# An antibody Fv against the aromatic face of a plant MATH domain

This site on the MATH domain of the Arabidopsis thaliana protein At3g58400 posed a mixed chemical problem. Its strands and loops exposed aromatic rings and prolines among acidic side chains and backbone polar groups, so a binder had to cover greasy surface without leaving polar atoms unpaired.

Target sequence: RSRSQNLITEMILLLRVSLHPFVVDGCKWCLTAYPKGYNFIGYLSLYLEVADNGSLPFGWRRHARYTLTLVNQNSKKSFQPNEVQEWFDDSIKWGCPSMFPLNEIHAKDSGFLVNGELKIVAEI

Starting Fv: VH: QVQLVQSGAEVKKPGASVKVSCKAFGYTFTYYIMHWVRQAPGQGLEWVGWIYPIDGGTNYAQKFQGRVTMTRDTSISTAYMELSRLRSDDTAVYYCARQSYNGGPLDIWGQGTMVTVSS VL: DIQMTQSPSSVSASVGDRVTIACRASESVGKYLNWYQQRPGKAPQLLIYAAKRLQSGVPSRFSGSGSGTDFTLTINSLQPEDFATYYCQQGYTSSVTFGGGTKLEIK

The predicted pose of the binder on its target:
Amino acid sequence: RSRSQNLITEMILLLRVSLHPFVVDGCKWCLTAYPKGYNFIGYLSLYLEVADNGSLPFGWRRHARYTLTLVNQNSKKSFQPNEVQEWFDDSIKWGCPSMFPLNEIHAKDSGFLVNGELKIVAEI
Amino acid sequence: QVQLVQSGAEVKKPGASVKVSCKAFGYTFTYYIMHWVRQAPGQGLEWVGWIYPIDGGTNYAQKFQGRVTMTRDTSISTAYMELSRLRSDDTAVYYCARQSYNGGPLDIWGQGTMVTVSS
Amino acid sequence: DIQMTQSPSSVSASVGDRVTIACRASESVGKYLNWYQQRPGKAPQLLIYAAKRLQSGVPSRFSGSGSGTDFTLTINSLQPEDFATYYCQQGYTSSVTFGGGTKLEIK
């Protein structure tokens, strides 16, 4: 089983951001962040998906064990939900639609937002 | 094992309030949204609302706005639903249910709490 | 709110039959459609999520299909323990909506 840690910094003023793709075990992956939320207004939404999945053969599937971390950049506690094991295909994204409260991200000296940037790590 | 354990049955008079508790076991309570769903005798499932224990944020069904309050105590991994100004058509079993981390289904349900409202 | 309509409201069937239950959303929910089984006197239990994926421990005679607005739950080779009420639920929005339920009676 292979995994790659990817360190990603993101601006929170955008509606939707696709982060730099990364390769794990011969499969190209992409994180998508919604810094203002997606269907859970008031929360950061964060999804993992197979990159360029529209170009993959019909019936493709990928299994992954993954974690997503919202990093505290001021040496306080980062937020990392439990590891998830799931199958990816073209039918659904997997991730955290209610990853973390935006008002806590924006709170003074919270440590998550530094210089207008969040740090997000995916491990697969 | 992951489970949700609810407080016992309640009998109330119209105009009173009821507070139902739901204690979480076997998982990190603050990481998962907790829903409340009720079922009147012989009826279907009716969504009441949710609370996110991480920040205490809530979302209530419009039907219950102004009468329901959801809270939590993260030190004992317990969610609460309080329904005020009770009337006879609030008689139902009230369930708590955890929303899956993957943003999907209600994957763990409590055993239910019967609330009976009668004069 | 997205409204969920189930049909039929009830069905009687024999052991071994194939039963199909429909669920329709008032607007697209993509694949974010879940099915629950509720046996008499018990809490609901998750049966199928993401339209077609069986929850752990669910027998393979259960299957789900559909996307967008139209979904089905199928039980192949009905068993006596399948006597229950079945609910669909959209998971697309943060405001949850259930179908009205389908009561399955086994003779």
């Amino acid at each position: 089983r292979s995994r790659s840690q990817n360190l990603i910094t993101e601006m929170i003023l955008l509606l939707r951001v696709s982060l730099h793709p990364f390769v794990v075990d011969g499969c190209k992956w992409c994180l998508t962040a919604y810094p203002k939320g997606y269907n859970f207004i008031g929360y950061l939404s964060l999804y993992l998906e197979v990159a360029d999945n529209g170009s993959l053969p019909f019936g493709w599937r990928r299994h992954a064990r993954y974690t997503l971390t919202l990093v505290n950049q001021n040496s306080k506690k980062s937020f990392q939900p439990n590891e998830v094991q799931e199958w990816f295909d073209d039918s659904i994204k997997w991730g955290c639609p209610s990853m973390f409260p935006l008002n806590e991200i924006h709170a003074k000296d919270s440590g998550f937002l530094v210089n207008g940037e969040l740090k997000i790590v995916a491990e697969i | 094992q992951v489970q949700l354990v609810q407080s016992g049955a309640e009998v109330k008079k119209p105009g009173a309030s009821v507070k139902v508790s739901c204690k979480a076991f076997g998982y990190t309570f603050t990481y998962y949204i907790m829903h409340w769903v009720r079922q009147a005798p012989g009826q279907g499932l009716e969504w009441v609302g949710w609370i996110y224990p991480i920040d205490g944020g809530t979302n209530y069904a419009q039907k219950f706005q102004g009468r329901v309050t959801m809270t939590r105590d993260t030190s004992i991994s317990t969610a609460y639903m309080e329904l005020s100004r009770l009337r006879s058509d609030d008689t139902a079993v009230y369930y708590c249910a955890r929303q899956s981390y993957n943003g999907g289904p209600l994957d763990i349900w409590g055993q239910g709490t019967m609330v009976t409202v009668s004069s | 709110d997205i409204q969920m309509t189930q049909s039929p409201s009830s069905v009687s069937a024999s052991v071994g039959d194939r039963v199909t239950i429909a669920c329709r959303a008032s607007e697209s929910v993509g694949k974010y459609l879940n099915w629950y089984q509720q046996r008499p006197g018990k809490a609901p239990q998750l049966l199928i999520y993401a339209a077609k994926r069986l929850q752990s421990g669910v027998p393979s005679r259960f299957s789900g299909s559909g996307s967008g607005t139209d979904f089905t739950l199928t039980i192949n080779s009905l068993q006596p323990e399948d006597f229950a009420t079945y609910y669909c639920q959209q998971g697309y929005t943060s405001s949850v909506t259930f179908g009205g339920g389908t009561k399955l009676e086994i003779k």

All structures were computer models, and the effects on binding were predicted from them rather than measured. Binder residues carry HC or LC for the heavy or light chain, and residues without a prefix belong to the target. Numbering is sequential along each chain. Each variant was made from the best design so far, called the reference, and compared with it.

## CDR-H2 and the edge of CDR-L1

HC Y52N greatly reduced predicted binding. In the starting design, this CDR-H2 tyrosine lay against the target's Tyr43 and Ser98 and hydrogen-bonded to the Ser98 backbone. With asparagine, the complex could not be modelled reliably, suggesting that the starting interface depended on those contacts. The tyrosine stayed.

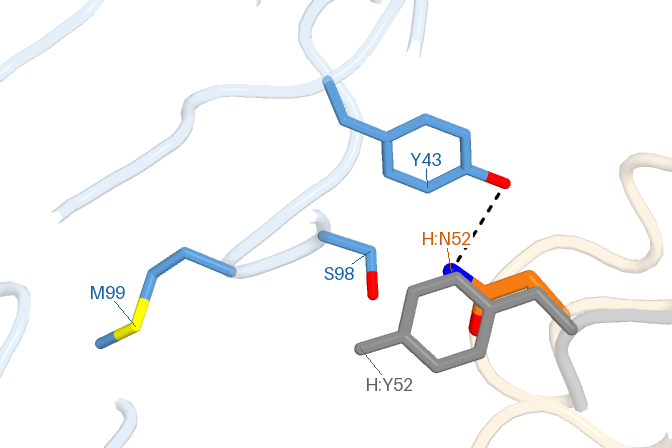
HC Y52N near Tyr43, Ser98 and Met99, with the old side chain gray, the new one orange and target residues blue. The close-ups each come from a single predicted structure, whose polar contacts are dashed; some don't hold up in repeat predictions, and the text doesn't count them.

LC G30E improved predicted binding and became the reference. The CDR-L1 glycine had made no consistent contact, whereas glutamate reached Tyr38 in a target loop and formed a hydrogen bond. The gain probably came from giving an idle position an acceptor for the tyrosine hydroxyl.

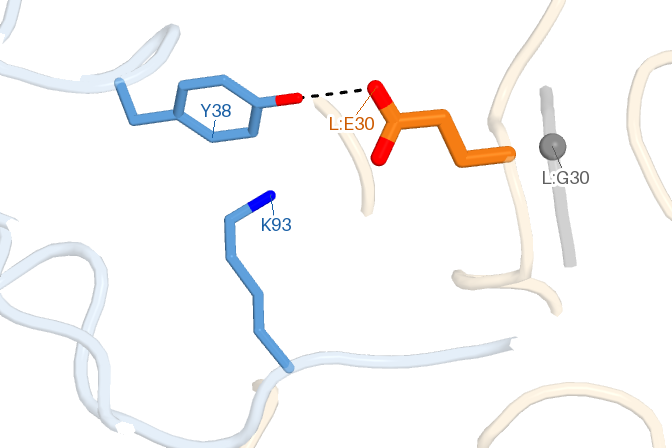
LC G30E with target Tyr38 and Lys93.

With HC Y52D, predicted affinity fell sharply. No dependable binding arrangement emerged to replace the tyrosine's contacts with Tyr43 and Ser98. Aspartate offered little packing surface and may have been costly to bury.

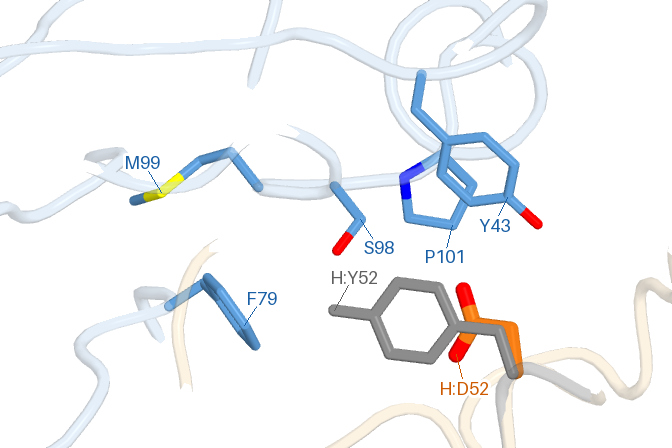
HC Y52D laid onto the reference pose, with target Tyr43, Ser98 and Pro101.

HC G57P also ranked far worse. This CDR-H2 glycine had only grazed Tyr43, yet the proline variant had no trustworthy placement on the target. Since so little direct contact was at stake, the likelier cause was that proline restricted the backbone and distorted the loop.

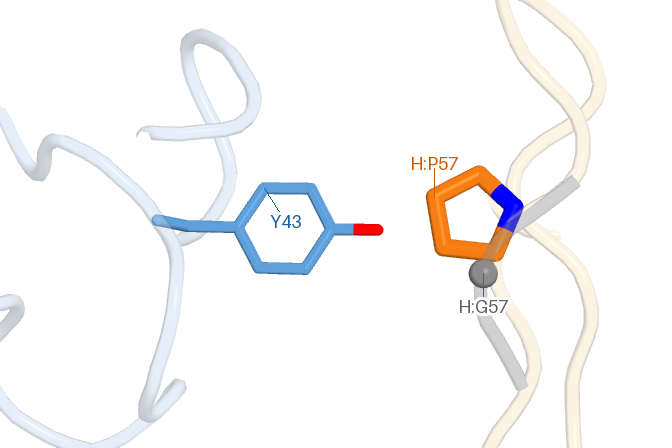
HC G57P beside target Tyr43.

## The heavy-chain loops around Trp94 and Pro101

HC N102D, in CDR-H3, was expected to reduce affinity. Asparagine had rested on Trp94, and aspartate kept that contact and added Val84. It also brought a negative charge close to Glu86, and the repulsion plausibly outweighed the extra packing.

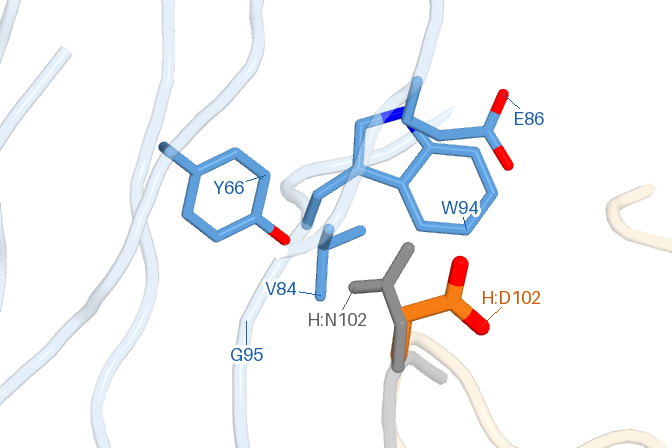
HC N102D with target Val84, Glu86 and Trp94.

The variant combining HC Y31F and HC Y52L was predicted to bind far more weakly. In the reference, HC Tyr31 of CDR-H1 covered Phe79 and Pro81, while HC Tyr52 met Tyr43 and Ser98. The variant's model was too uncertain to read. Earlier results made HC position 52 the stronger suspect, but the edits were not separated.

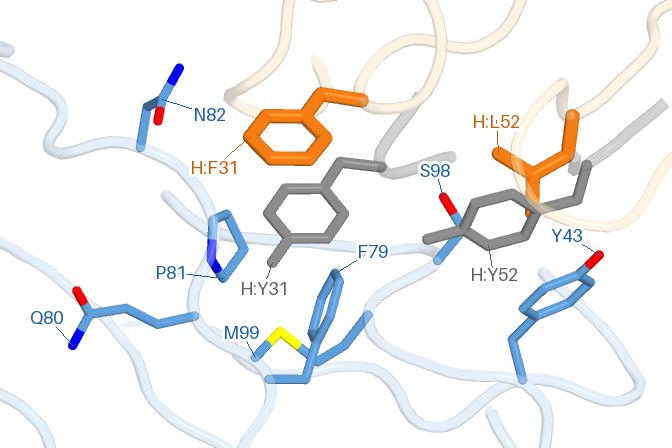
HC Y31F and HC Y52L with target Tyr43, Phe79, Pro81 and Ser98.

HC Y52H left predicted binding essentially unchanged and was not carried forward. Histidine preserved the packing against Tyr43 and the hydrogen bond to the Ser98 backbone, and HC Tyr31 gained a bond to the Gln80 backbone. A smaller polar ring could apparently do most of the tyrosine's work.

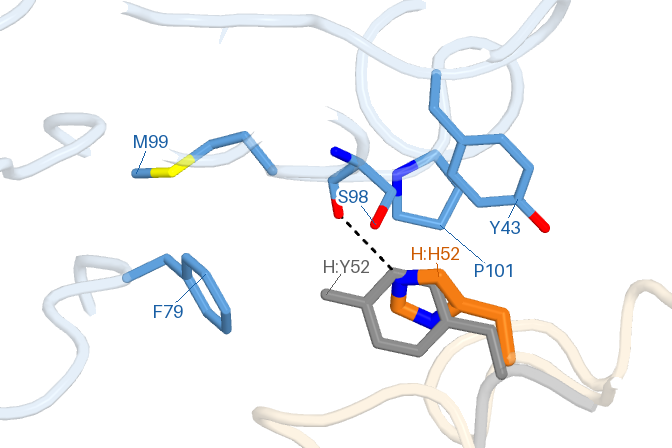
HC Y52H with target Tyr43, Ser98 and Met99.

HC I54R together with HC N102T ranked about level with the reference, which stood. In CDR-H2, isoleucine had touched Phe79, Phe100 and Pro101; arginine gave up Phe79 but formed a salt bridge with Glu104. Threonine in CDR-H3 exchanged Trp94 for Val84. Gains and losses may have cancelled, though neither edit's own effect was isolated.

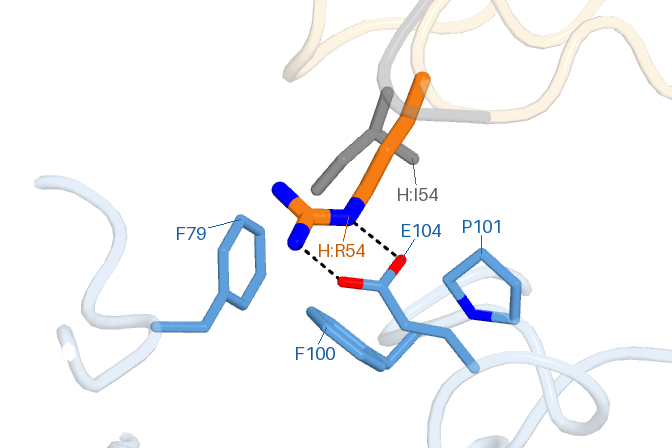
HC I54R with target Phe79, Phe100, Pro101 and Glu104.

Predicted affinity rose with HC G103N, which joined LC G30E in the reference. Glycine at this CDR-H3 position had scarcely reached Gly95. Asparagine packed against Trp94 and hydrogen-bonded to the backbone of Lys93 and Gly95, while its own main chain also paired with Gly95. An uncharged amide, able to both donate and accept, seemed well suited to this exposed stretch of backbone.

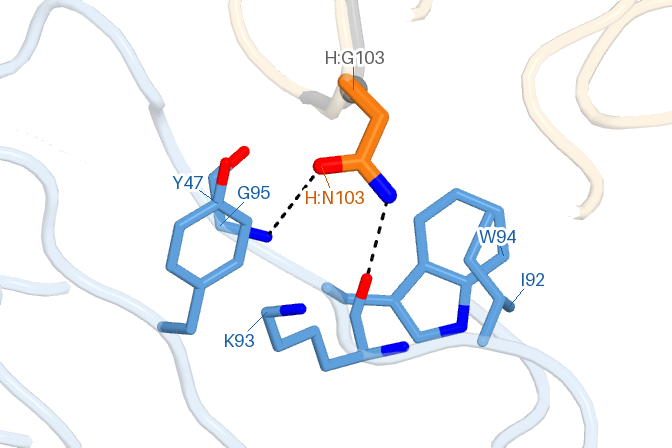
HC G103N with target Lys93, Trp94 and Gly95.

HC Y101V made little difference to predicted binding and was not kept. The CDR-H3 tyrosine had spanned Pro81, Val84, Cys96 and Met99, of which valine retained only Pro81. HC Asn102 took over the Val84 contact, which may have compensated in part, but the contacts did not fully explain the tolerance.

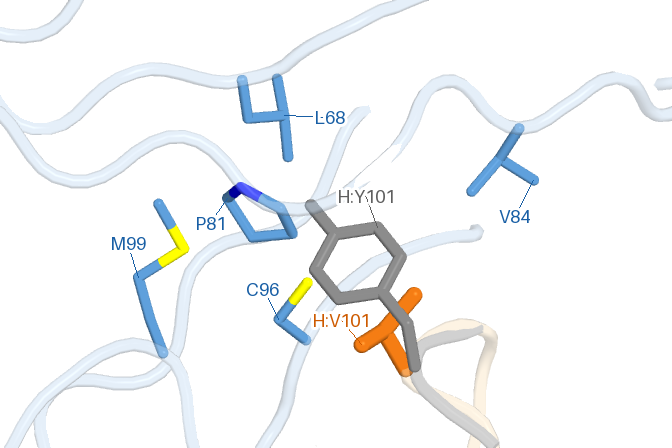
HC Y101V with target Pro81, Val84, Cys96 and Met99.

After HC D55N, predicted affinity was about the same, and the reference stayed. The CDR-H2 aspartate had hydrogen-bonded to Tyr43 and lain against that ring and Pro101. Asparagine sat against Pro101 and Glu104 instead, while HC Tyr52 gained a bond to the Met99 backbone. The link to Tyr43 therefore looked replaceable.

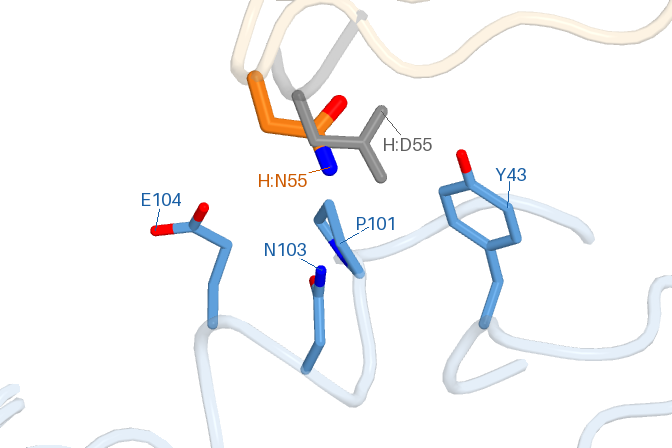
HC D55N with target Tyr43, Pro101 and Glu104.

## The light-chain framework and the base of CDR-H3

LC Y49W reduced predicted binding. Both rings at this framework position packed against Glu86 and Trp94, but tryptophan lost the tyrosine's hydrogen bond to Glu86. The bonds from HC Asp55 to Tyr43 and from the HC Asn103 side chain to Gly95 also disappeared, as did the contact of LC Lys31 with Ile92. The missing hydroxyl and the added bulk may both have contributed.

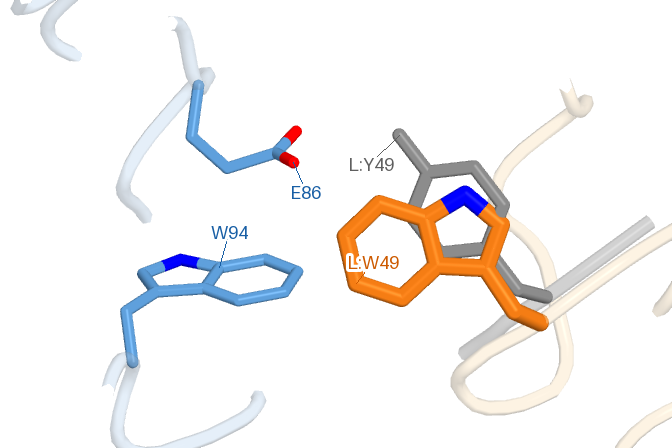
LC Y49W with target Glu86 and Trp94.

HC D107A ranked alongside the reference and was not adopted. Neither aspartate nor alanine made a lasting target contact from the base of CDR-H3, consistent with a position outside the interface.

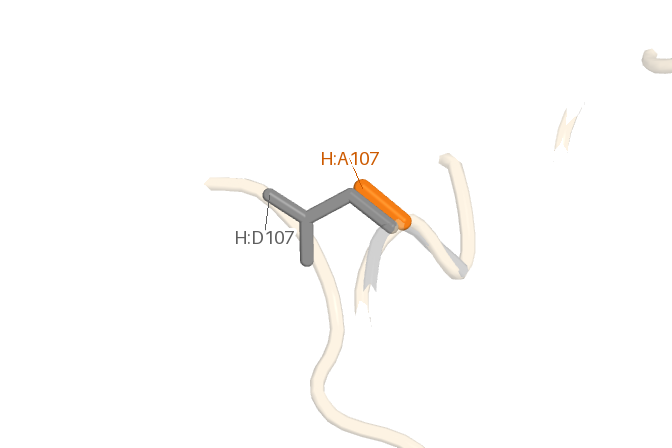
HC D107A, with no target residue close enough to be drawn.

## The patches around Tyr43 and Ile92

Pairing HC Y52W with LC A50I caused a large fall in predicted affinity. Tryptophan spread beyond Tyr43 and Ser98 onto Met99, Phe100 and Pro101, but lost the hydrogen bond to the Ser98 backbone. In CDR-L2, isoleucine added Ile92 to alanine's contact with Trp94. Crowding at either site, or the lost bond, could have outweighed the broader packing.

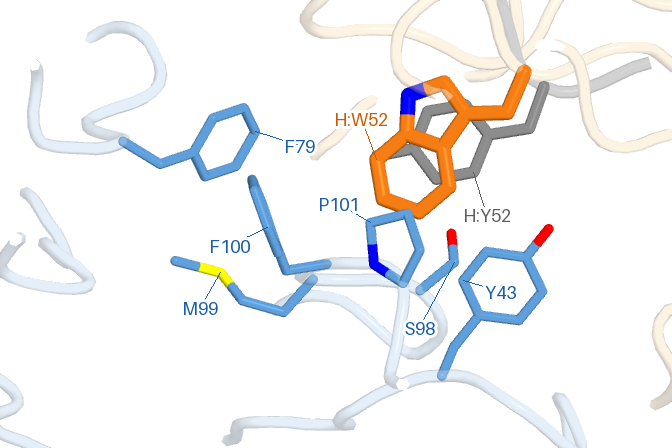
HC Y52W with target Tyr43, Ser98, Met99, Phe100 and Pro101.

Predicted binding was effectively unchanged by HC Q99L, so glutamine remained. This CDR-H3 residue had brushed Phe40 and Ser98, and leucine brushed only Ser98. HC Asp55 lost its bond to Tyr43 without evident cost.

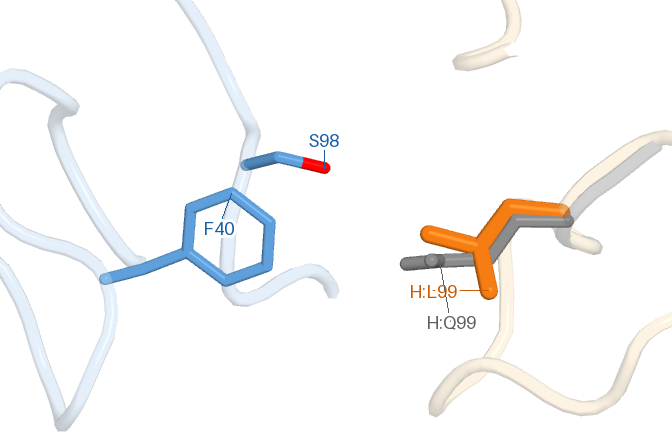
HC Q99L with target Phe40 and Ser98.

The HC D55V variant was predicted to bind more weakly. Valine lost the aspartate's contacts with Tyr43 and lay against Pro101 and Glu104. Asparagine had done the same without penalty, so those changes alone did not explain the drop. A polar side chain may have suited this spot better, or valine's branching may have strained the loop.

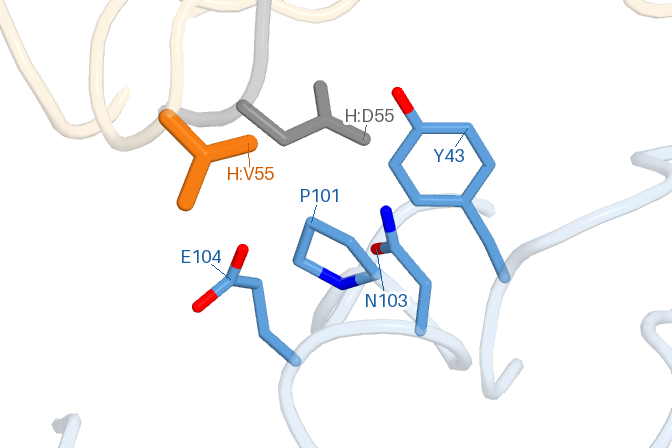
HC D55V with target Tyr43, Pro101 and Glu104.

HC Y52N combined with LC K31Y was expected to enhance affinity, and both edits entered the reference. Asparagine gave up Ser98 but packed against Tyr43 and hydrogen-bonded to it, as HC Asp55 released its own bond to that ring and HC Gln99 bonded to Ser98. In CDR-L1, lysine had touched Ser91 and Ile92; tyrosine kept Ile92 and added a bond to the Lys93 backbone, while LC Tyr32 left Ile92.

HC Y52N alone had ranked far worse in the starting design, so context evidently mattered. Added support from LC Glu30, HC Asn103 or LC Tyr31 may have made the ring dispensable, but neither new edit could be credited separately.

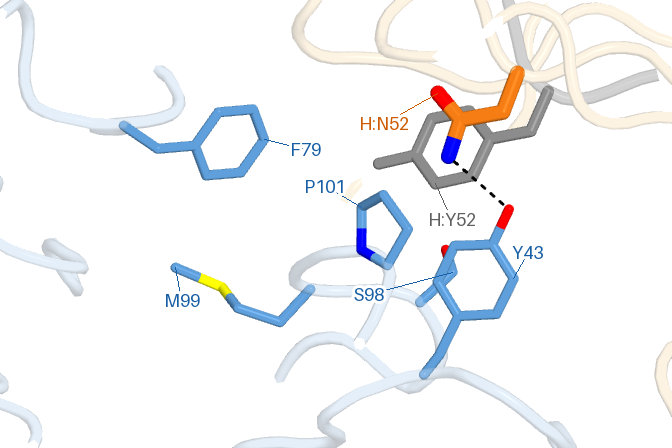
HC Y52N with target Tyr43, Ser98 and Pro101.

## The whole interface

The best design carried HC Y52N, HC G103N, LC G30E and LC K31Y. It ranked far better than the start, and its interface was modelled with confidence.

Final Fv: VH: QVQLVQSGAEVKKPGASVKVSCKAFGYTFTYYIMHWVRQAPGQGLEWVGWINPIDGGTNYAQKFQGRVTMTRDTSISTAYMELSRLRSDDTAVYYCARQSYNNGPLDIWGQGTMVTVSS VL: DIQMTQSPSSVSASVGDRVTIACRASESVEYYLNWYQQRPGKAPQLLIYAAKRLQSGVPSRFSGSGSGTDFTLTINSLQPEDFATYYCQQGYTSSVTFGGGTKLEIK

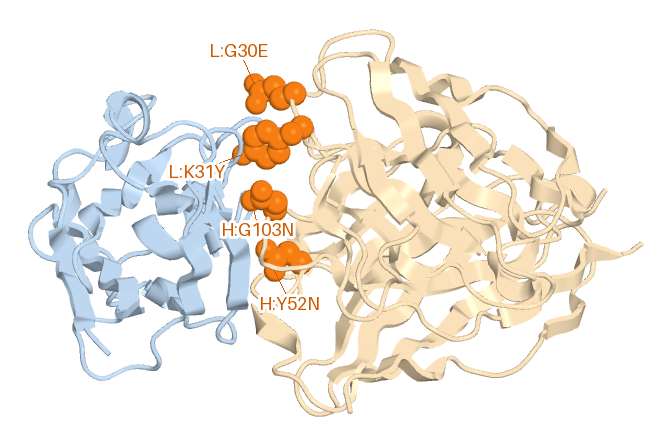
The final complex, with the target pale blue, the binder pale orange and side chains that differ from the start as orange spheres.

The predictions favored a binder that covered the target's exposed rings and paired with the polar groups beside them. HC Ile33 and HC Trp50 covered Phe40, while HC Tyr31 and HC Ile54 covered the surface around Phe79 and Pro101, although none was varied alone. Around Trp94, the preferred residues were neutral amides at HC positions 102 and 103 and a tyrosine at LC position 49 that could bond to Glu86. In CDR-L1, the models favored glutamate at LC position 30 to reach Tyr38.

HC position 52 was best served by tyrosine or histidine in the earlier designs, with asparagine favored only in the later background that included LC Tyr31. HC position 55 preferred a small polar residue to valine, whereas HC positions 99, 101 and 107 tolerated the replacements tried. The predictions argued against a negative charge beside Glu86, aspartate at HC position 52, proline at HC position 57, tryptophan at LC position 49, and enlarging HC position 52 and LC position 50 together.